Designing a nanobody against a Bradyrhizobium syntaxin N-terminal domain-containing protein

Our target was a syntaxin N-terminal domain-containing protein from Bradyrhizobium, or possibly one domain of it: MTELEVIAKNILGLKQLLRVAWEDLGSTHLGLSERREIRSQMRRAAADLHHALQDFQDEHDRLRKLHAEKCEKEAPRRVKLRLVD

We started from this nanobody, numbered sequentially along the chain: QVQLVESGGGLVQAGGSLRLSCAASRRTLSSRHVAWFRQAPGKEREFVAKIEGSDDTTTYGDSVKGRFTISRDKGKNTVYLQMDSLKPEDTAVYYCAAGYFAYGDDDEDAYDYWGQGTQVTVSS

Co-folded model of the target and the binder:
């Protein structure tokens, strides 16, 4: 798996964890302590998701920079400073 | 590819101490869930300790509780395992692992990044 694919897999897992936690909070049989625990789990998962999204952006930017550097090295040099008819 | 690198392993007499280090090749561990696992020859890999990325909460396996301490270096991308009162039973290859979320203390599937391991040998 590429690094972007590893990070994306984790982002999807964290989003699913948050979705399930949100659905659990909608349950009619939760007491105050149970709701507090789910909210605590959601806060932790949201922090993890924020961090994974930052890593995804950082890895994406790294790959874009590497691609731009490759294109720069392979680009023909600008050698003409005047027009010729 | 991000890789973890362990260091600090070696040979030590029973009752001695070692400190293992774990660092990432090109990405910070400062906000990662980091765990140490160990594997003795012919045995399954065993959870040793975890430090959570969110608030540095630590968790220890029962066999090392009170003897081992996991910590994170402030401002540096390094996680440590301080191993005190070492016993021959602690002889193993120690692996550092990191992941994006805490699933369970001994759930190896929660960790996407692993080191190659460092040998710790405790002599009688």
């Amino acid at each position: 798996m590429t690094e972007l694919e590893v990070i994306a897999k984790n982002i999807l897992g964290l989003k699913q964890l948050l979705r399930v936690a949100w659905e659990d909070l909608g349950s009619t049989h939760l007491g105050l302590s149970e709701r507090r625990e789910i909210r605590s789990q959601m806060r932790r998962a949201a922090a993890d998701l924020h961090h994974a999204l930052q890593d995804f952006q950082d890895e994406h930017d790294r790959l874009r920079k590497l691609h731009a550097e490759k294109c720069e090295k392979e680009a023909p040099r600008r050698v003409k400073l005047r027009l010729v008819d | 590819q991000v890789q973890l690198v362990e260091s600090g392993g070696g040979l030590v007499q029973a009752g001695g101490s070692l400190r293992l280090s774990c660092a990432a090749s090109r990405r910070t561990l400062s906000s990662r869930h980091v765990a140490w696992f160990r594997q003795a020859p012919g045995k399954e890999r065993e959870f040793v300790a975890k430090i959570e990325g969110s608030d540095d909460t630590t968790t220890y396996g029962d066999s090392v509780k009170g003897r081992f301490t996991i910590s994170r270096d402030k401002g540096k991308n390094t996680v440590y395992l301080q191993m005190d009162s070492l016993k021959p039973e602690d002889t193993a290859v120690y692996y550092c692992a990191a992941g994006y979320f805490a699933y369970g203390d001994d759930d190896e599937d929660a960790y996407d990044y692993w080191g190659q391991g460092t040998q710790v040998t405790v002599s009688s």

Nobody measured binding here, so every structure and outcome that follows is a computed prediction.

The first variant made three substitutions in the binder's CDR1 loop, R26K+R27D+S31D. R26 had formed a salt bridge with target E59 while lying against target R62. R27 had bridged to target E3 and E59 and touched D55, and S31 had rested on target H51. The variant ranked far worse than the start, and it could not be placed reliably on the target. Turning R27 negative among acidic partners was a plausible cause, but with three changes at once we could not assign the blame.

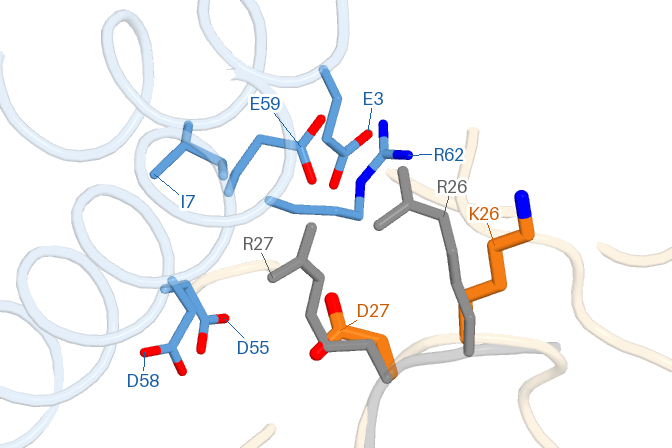
R27D and R26K, laid onto the earlier pose near target E3, D55, E59 and R62, with old side chains gray, new ones orange and target residues blue. In every panel, a dashed line is a polar contact in that particular model; only those that persist from model to model count as bonds in the text.

Next came R26D alone, again on the starting design. Remember that this arginine had both an acidic partner, target E59, and a like-charged neighbor, target R62. The variant was predicted to bind much more weakly, with no clear binding arrangement. An aspartate might have paired with R62, but replacing attraction to E59 with repulsion probably mattered more.

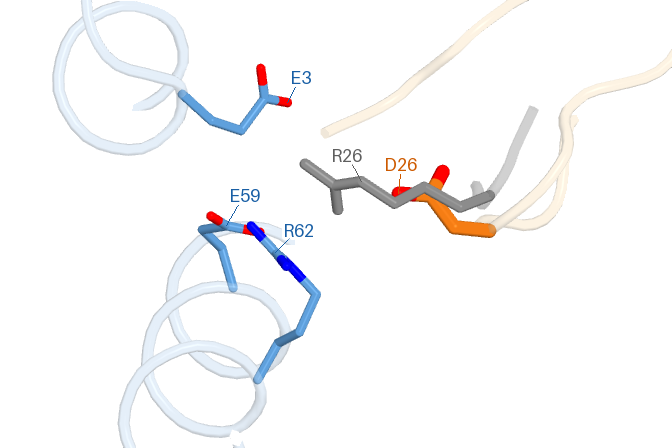
R26D beside target E3, E59 and R62.

Over in CDR3, F101I replaced a phenylalanine that had lain against target N10, L14 and D48. This variant came out ahead in the prediction and became the working design. The isoleucine kept N10 and L14, gave up D48 and picked up target G13. A glycine leaves a shallow hollow on a helix, and a compact, branched side chain may have fitted there better than a flat ring.

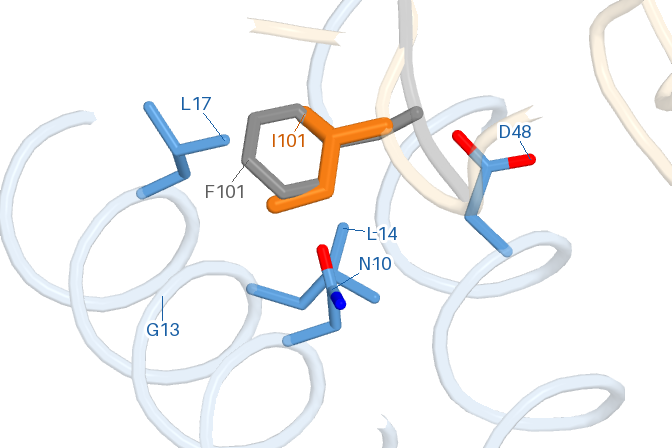
F101I among target N10, G13, L14, L17 and D48.

In CDR2, S54Y enlarged a serine that had only grazed target R44, A47 and D48. The substitution was predicted to be tolerated, ranking about level with the working design, and it was not kept. The tyrosine did settle against target R43, R44 and A47. Perhaps leaning on long, flexible arginines at the rim of the site was worth little.

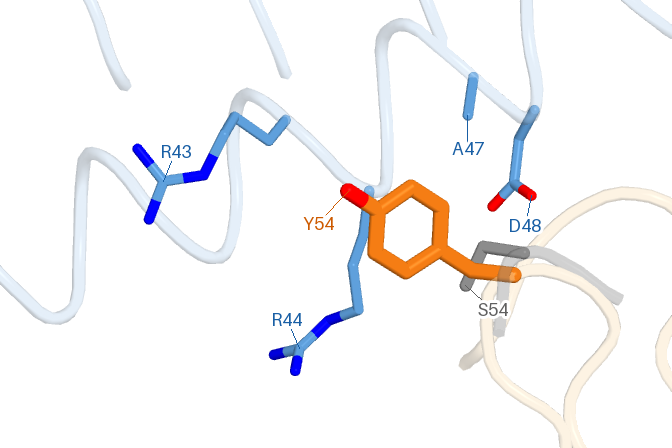
S54Y with target R43, R44, A47 and D48.

In the same loop, E52Q removed the charge from a glutamate in faint contact with target R44. The ranking hardly moved, and the working design kept E52. The glutamine was just as loosely associated with R44, which suggested that the opposite charges had contributed little.

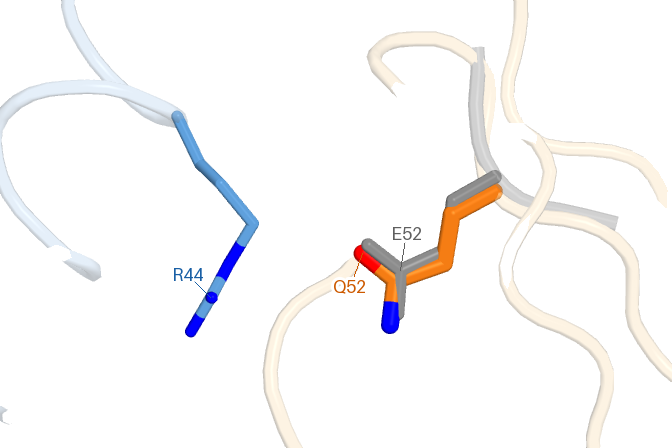
E52Q next to target R44.

Back in CDR1, R32K exchanged one basic residue for another where the arginine had formed a salt bridge with target D55. The variant ranked higher, so R32K joined F101I in the working design. The lysine preserved the bridge and also lay against target H51, while the binder's framework residue V2 lost touch with target E3. The slimmer side chain may have delivered the same charge with an easier fit.

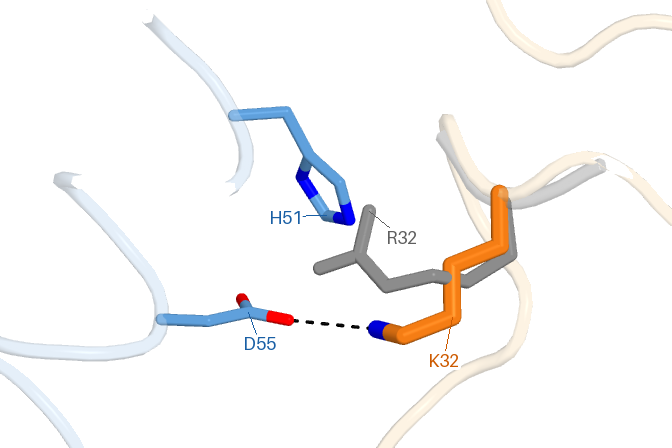
R32K with target H51 and D55.

Then came Y100L in CDR3. The tyrosine had touched target I7, N10, H51, A52 and D55, and it had made a hydrogen bond to D55. This variant came out far behind the working design. Leucine reached only I7 and N10, and binder R27 also lost its contact with target D55. Apparently the tyrosine spanned two helical stretches of the target, which a shorter side chain without a hydroxyl could not do.

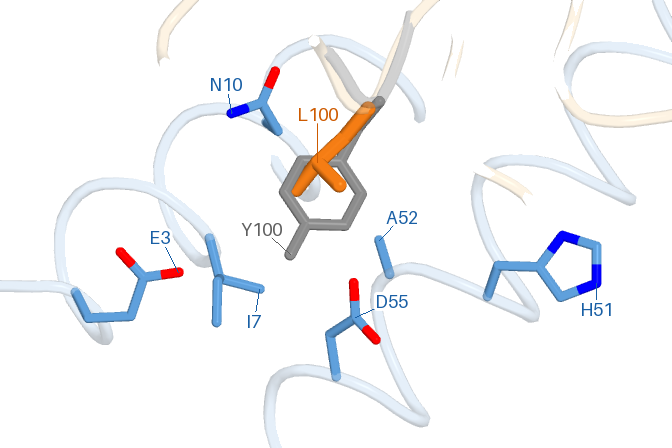
Y100L amid target I7, N10, H51, A52 and D55.

I101F put the original phenylalanine back, now with K32 present, in place of the isoleucine that touched target N10, G13 and L14. It ranked lower, and isoleucine stayed. The ring met G13 and L14 but not N10. We had now seen the same preference in two backgrounds, and since phenylalanine had reached N10 in the starting design, overall shape seemed a better explanation than any one contact.

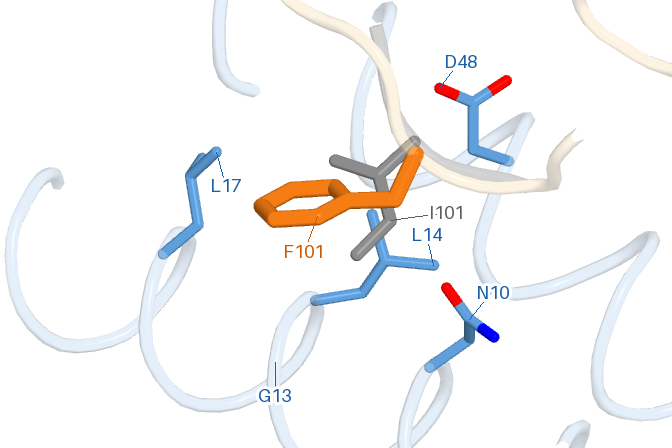
I101F with target N10, G13, L14, L17 and D48.

S54G removed the CDR2 serine's side chain, which had been skimming target R44, A47 and D48. The prediction was essentially unchanged, and the working design stayed as it was. Glycine made no lasting contact with the target. With glycine, serine and tyrosine all ranking alike, this position seemed to carry little weight on its own.

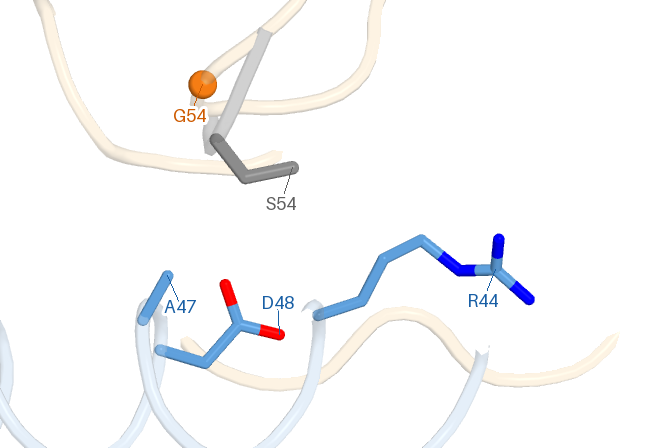
S54G near target R44, A47 and D48.

Near the end of CDR3, D112Y replaced an aspartate that had touched target V6, formed a salt bridge with K9 and made a hydrogen bond to N10. The substitution was predicted to be severely damaging. No dependable complex emerged, so we had no new contacts to inspect. The likely trouble was that a bulky, neutral ring could not stand in for a small carboxylate serving both polar partners.

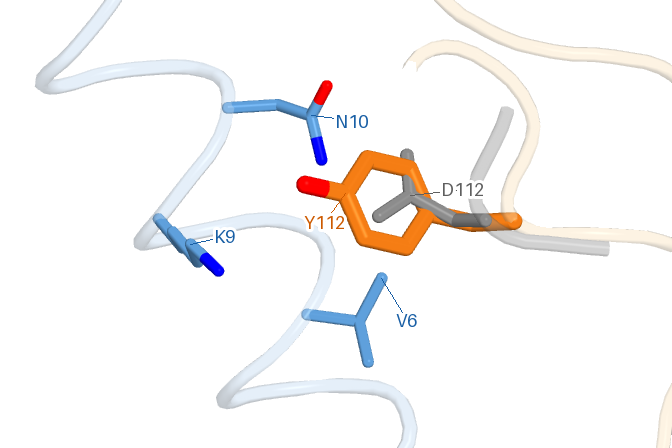
D112Y beside target V6, K9 and N10.

S31E put a longer, acidic side chain into CDR1, where the serine had rested against target H51. It ranked far below the working design, and its position on the target was uncertain. The old contact alone did not explain so large an effect, though a negative charge may have been unwelcome near target D48 and D55, which flank H51 on its helix.

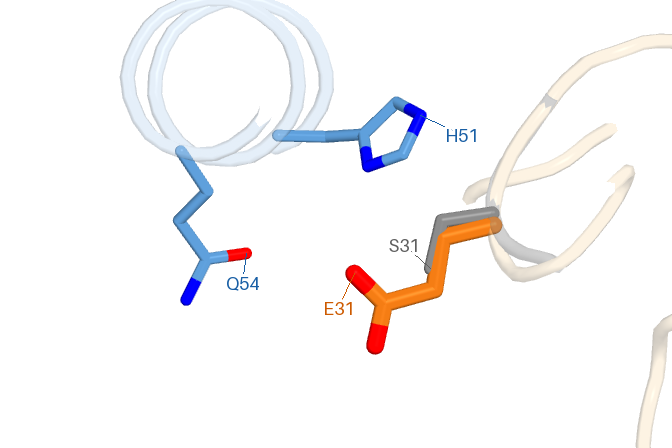
S31E, laid onto the earlier pose, with target H51 and Q54.

S31P replaced the same serine, next to target H51, with proline. This variant was predicted to bind far more weakly, again without a trustworthy placement. Charge could not be the reason this time. Proline restricts the backbone and removes its amide hydrogen, so it may have distorted the loop that presents the binder's R26, R27 and K32.

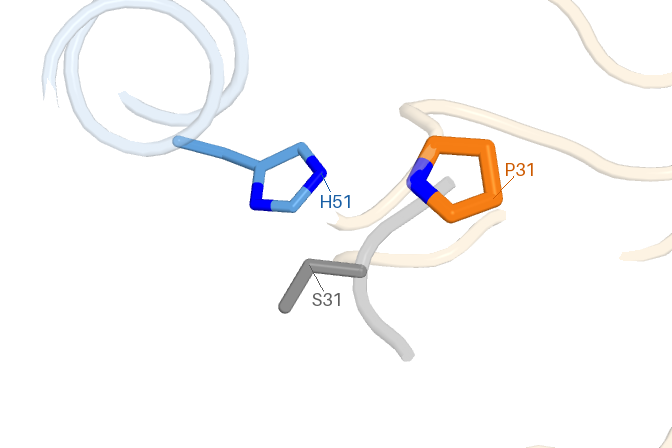
S31P, laid onto the earlier pose, beside target H51.

The next variant was R27K+Y100N+Y113D. In CDR1, R27 had paired with target E3 and E59 and touched D55. In CDR3, Y100 had stretched from target I7 and N10 across to H51, A52 and its hydrogen-bond partner D55, while Y113 had lain against target E3 and V6, with a hydrogen bond to E3. The combination came out far behind in the prediction and found no convincing place on the target. Losing both aromatic rings and adding an acid near target E3 could each have hurt, but their effects could not be separated.

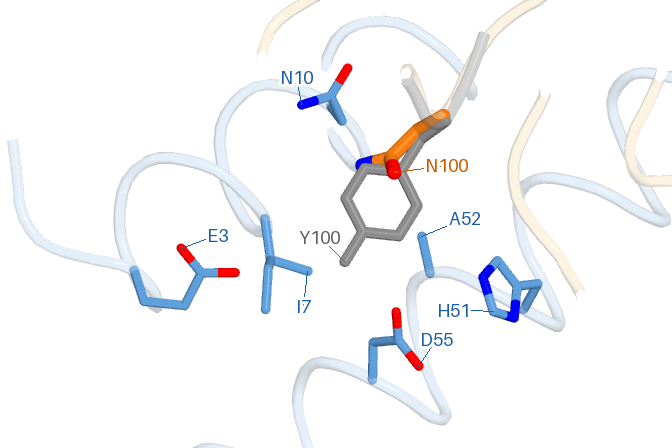
Y100N, laid onto the earlier pose, among target I7, N10, H51, A52 and D55.

S31N+S54Y+A102N changed one residue in each of the three loops. S31 had touched target H51, S54 had brushed target R44, A47 and D48, and A102 had only just reached target D48. The variant was predicted to bind more tightly, and all three substitutions entered the working design. N31 stayed against H51, Y54 lay on R44 and A47, and N102 still only brushed D48. Binder V2 also regained target E3. Since S54Y had made little difference alone in an earlier background, the gain may have come from either asparagine or from the combination.

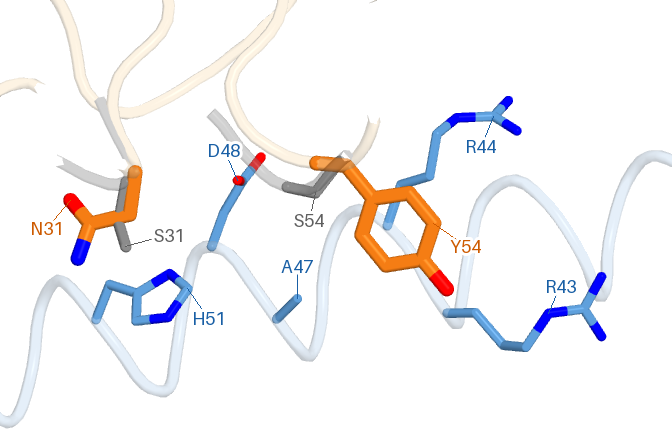
S54Y and S31N with target R43, R44, A47, D48 and H51.

D112Y was then tried on this new working design, where the aspartate still engaged target V6, K9 and N10. It ranked worse, though by a smaller margin than before, and was dropped. This time we could see the tyrosine lying against target E3 and V6, with the K9 salt bridge and N10 hydrogen bond gone. Elsewhere on the binder, R26 gained a salt bridge to target E3, while V2 lost target E3 and Y113 lost target V6. The new contacts apparently did not repay the loss of the aspartate's polar interactions.

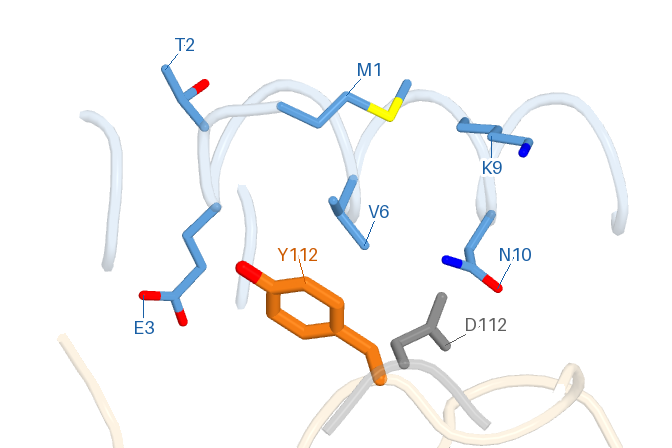
D112Y with target E3, V6, K9 and N10.

N31S+H33T+Y54S restored two original serines and changed a CDR1 histidine. N31 had touched target H51, Y54 had covered target R44 and A47, and H33 had rested against target D48 and made a hydrogen bond to it. The variant ranked much lower and was set aside. S31 still met H51 and S54 still met R44, but T33 had no stable contact with the target. The lost bond to D48 was a reasonable suspect, although the two reversions also undid part of a favorable combination.

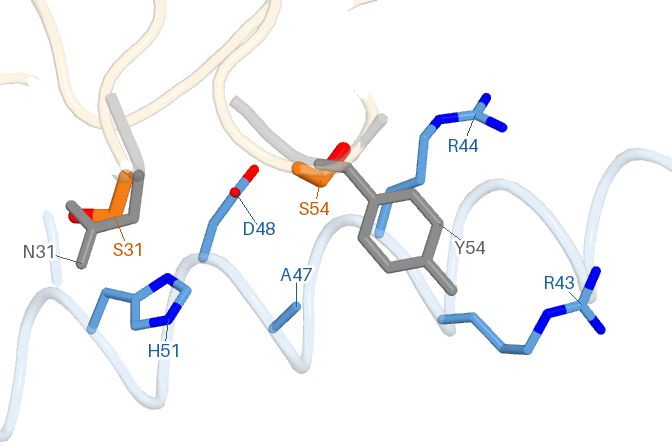
Y54S and N31S near target R43, R44, A47, D48 and H51.

H33F+Y100F+N102G replaced three polar side chains. H33 had been hydrogen-bonded to target D48, and N102 had grazed that same residue. Y100 had contacted target I7, N10, A52 and D55, with its hydrogen bond to D55. Together the substitutions were predicted to be highly damaging, and no reliable complex was obtained. Phenylalanine kept both positions aromatic but could make neither hydrogen bond, so rings alone may not have been enough. The glycine might also have loosened CDR3, and we could not tell these explanations apart.

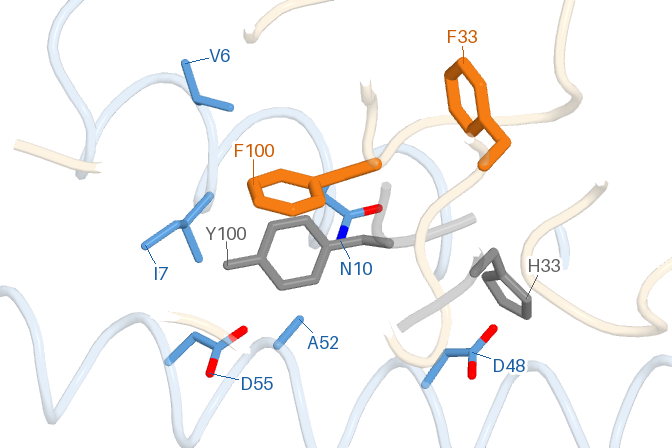
Y100F and H33F among target I7, N10, D48, A52 and D55.

The best design overall therefore carried S31N+R32K+S54Y+F101I+A102N. It ranked far better than the start, and its interface was predicted with confidence. Here is its sequence: QVQLVESGGGLVQAGGSLRLSCAASRRTLSNKHVAWFRQAPGKEREFVAKIEGYDDTTTYGDSVKGRFTISRDKGKNTVYLQMDSLKPEDTAVYYCAAGYINYGDDDEDAYDYWGQGTQVTVSS

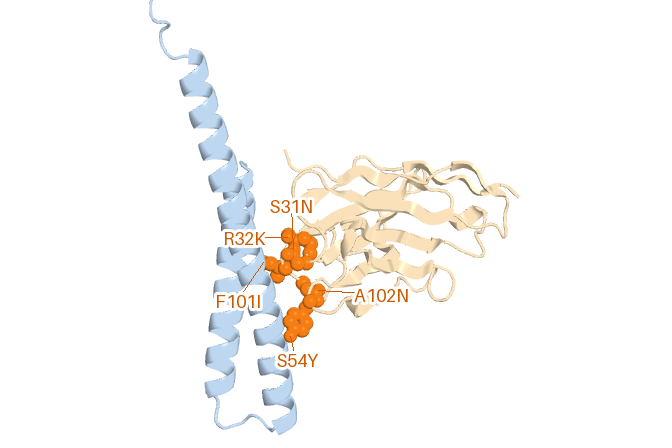
The whole final complex, with the target pale blue, the binder pale orange and the side chains that differ from the start as orange spheres.

So what did this target want from a binder? The predictions favored a positively charged CDR1, with R26 and R27 facing the acidic patch of target E3 and E59, and lysine over arginine at position 32, opposite target D55. They favored a CDR3 with tyrosine at 100 to span the helices and hydrogen-bond to target D55, isoleucine at 101 against target N10, G13 and L14, and aspartate at 112 for target K9 and N10. Binder H33 and Y113, hydrogen-bonded to target D48 and E3 respectively, also looked worth keeping, although neither was changed alone. Binder position 31 suited a small, neutral, polar residue, while 52 and 54 tolerated the single substitutions tried.

As for what to avoid, the predictions went against acids at binder positions 26 and 31, proline at 31, leucine at 100, phenylalanine at 101 and tyrosine at 112. More broadly, they favored keeping the salt bridges and hydrogen bonds in place and refining the fit around them.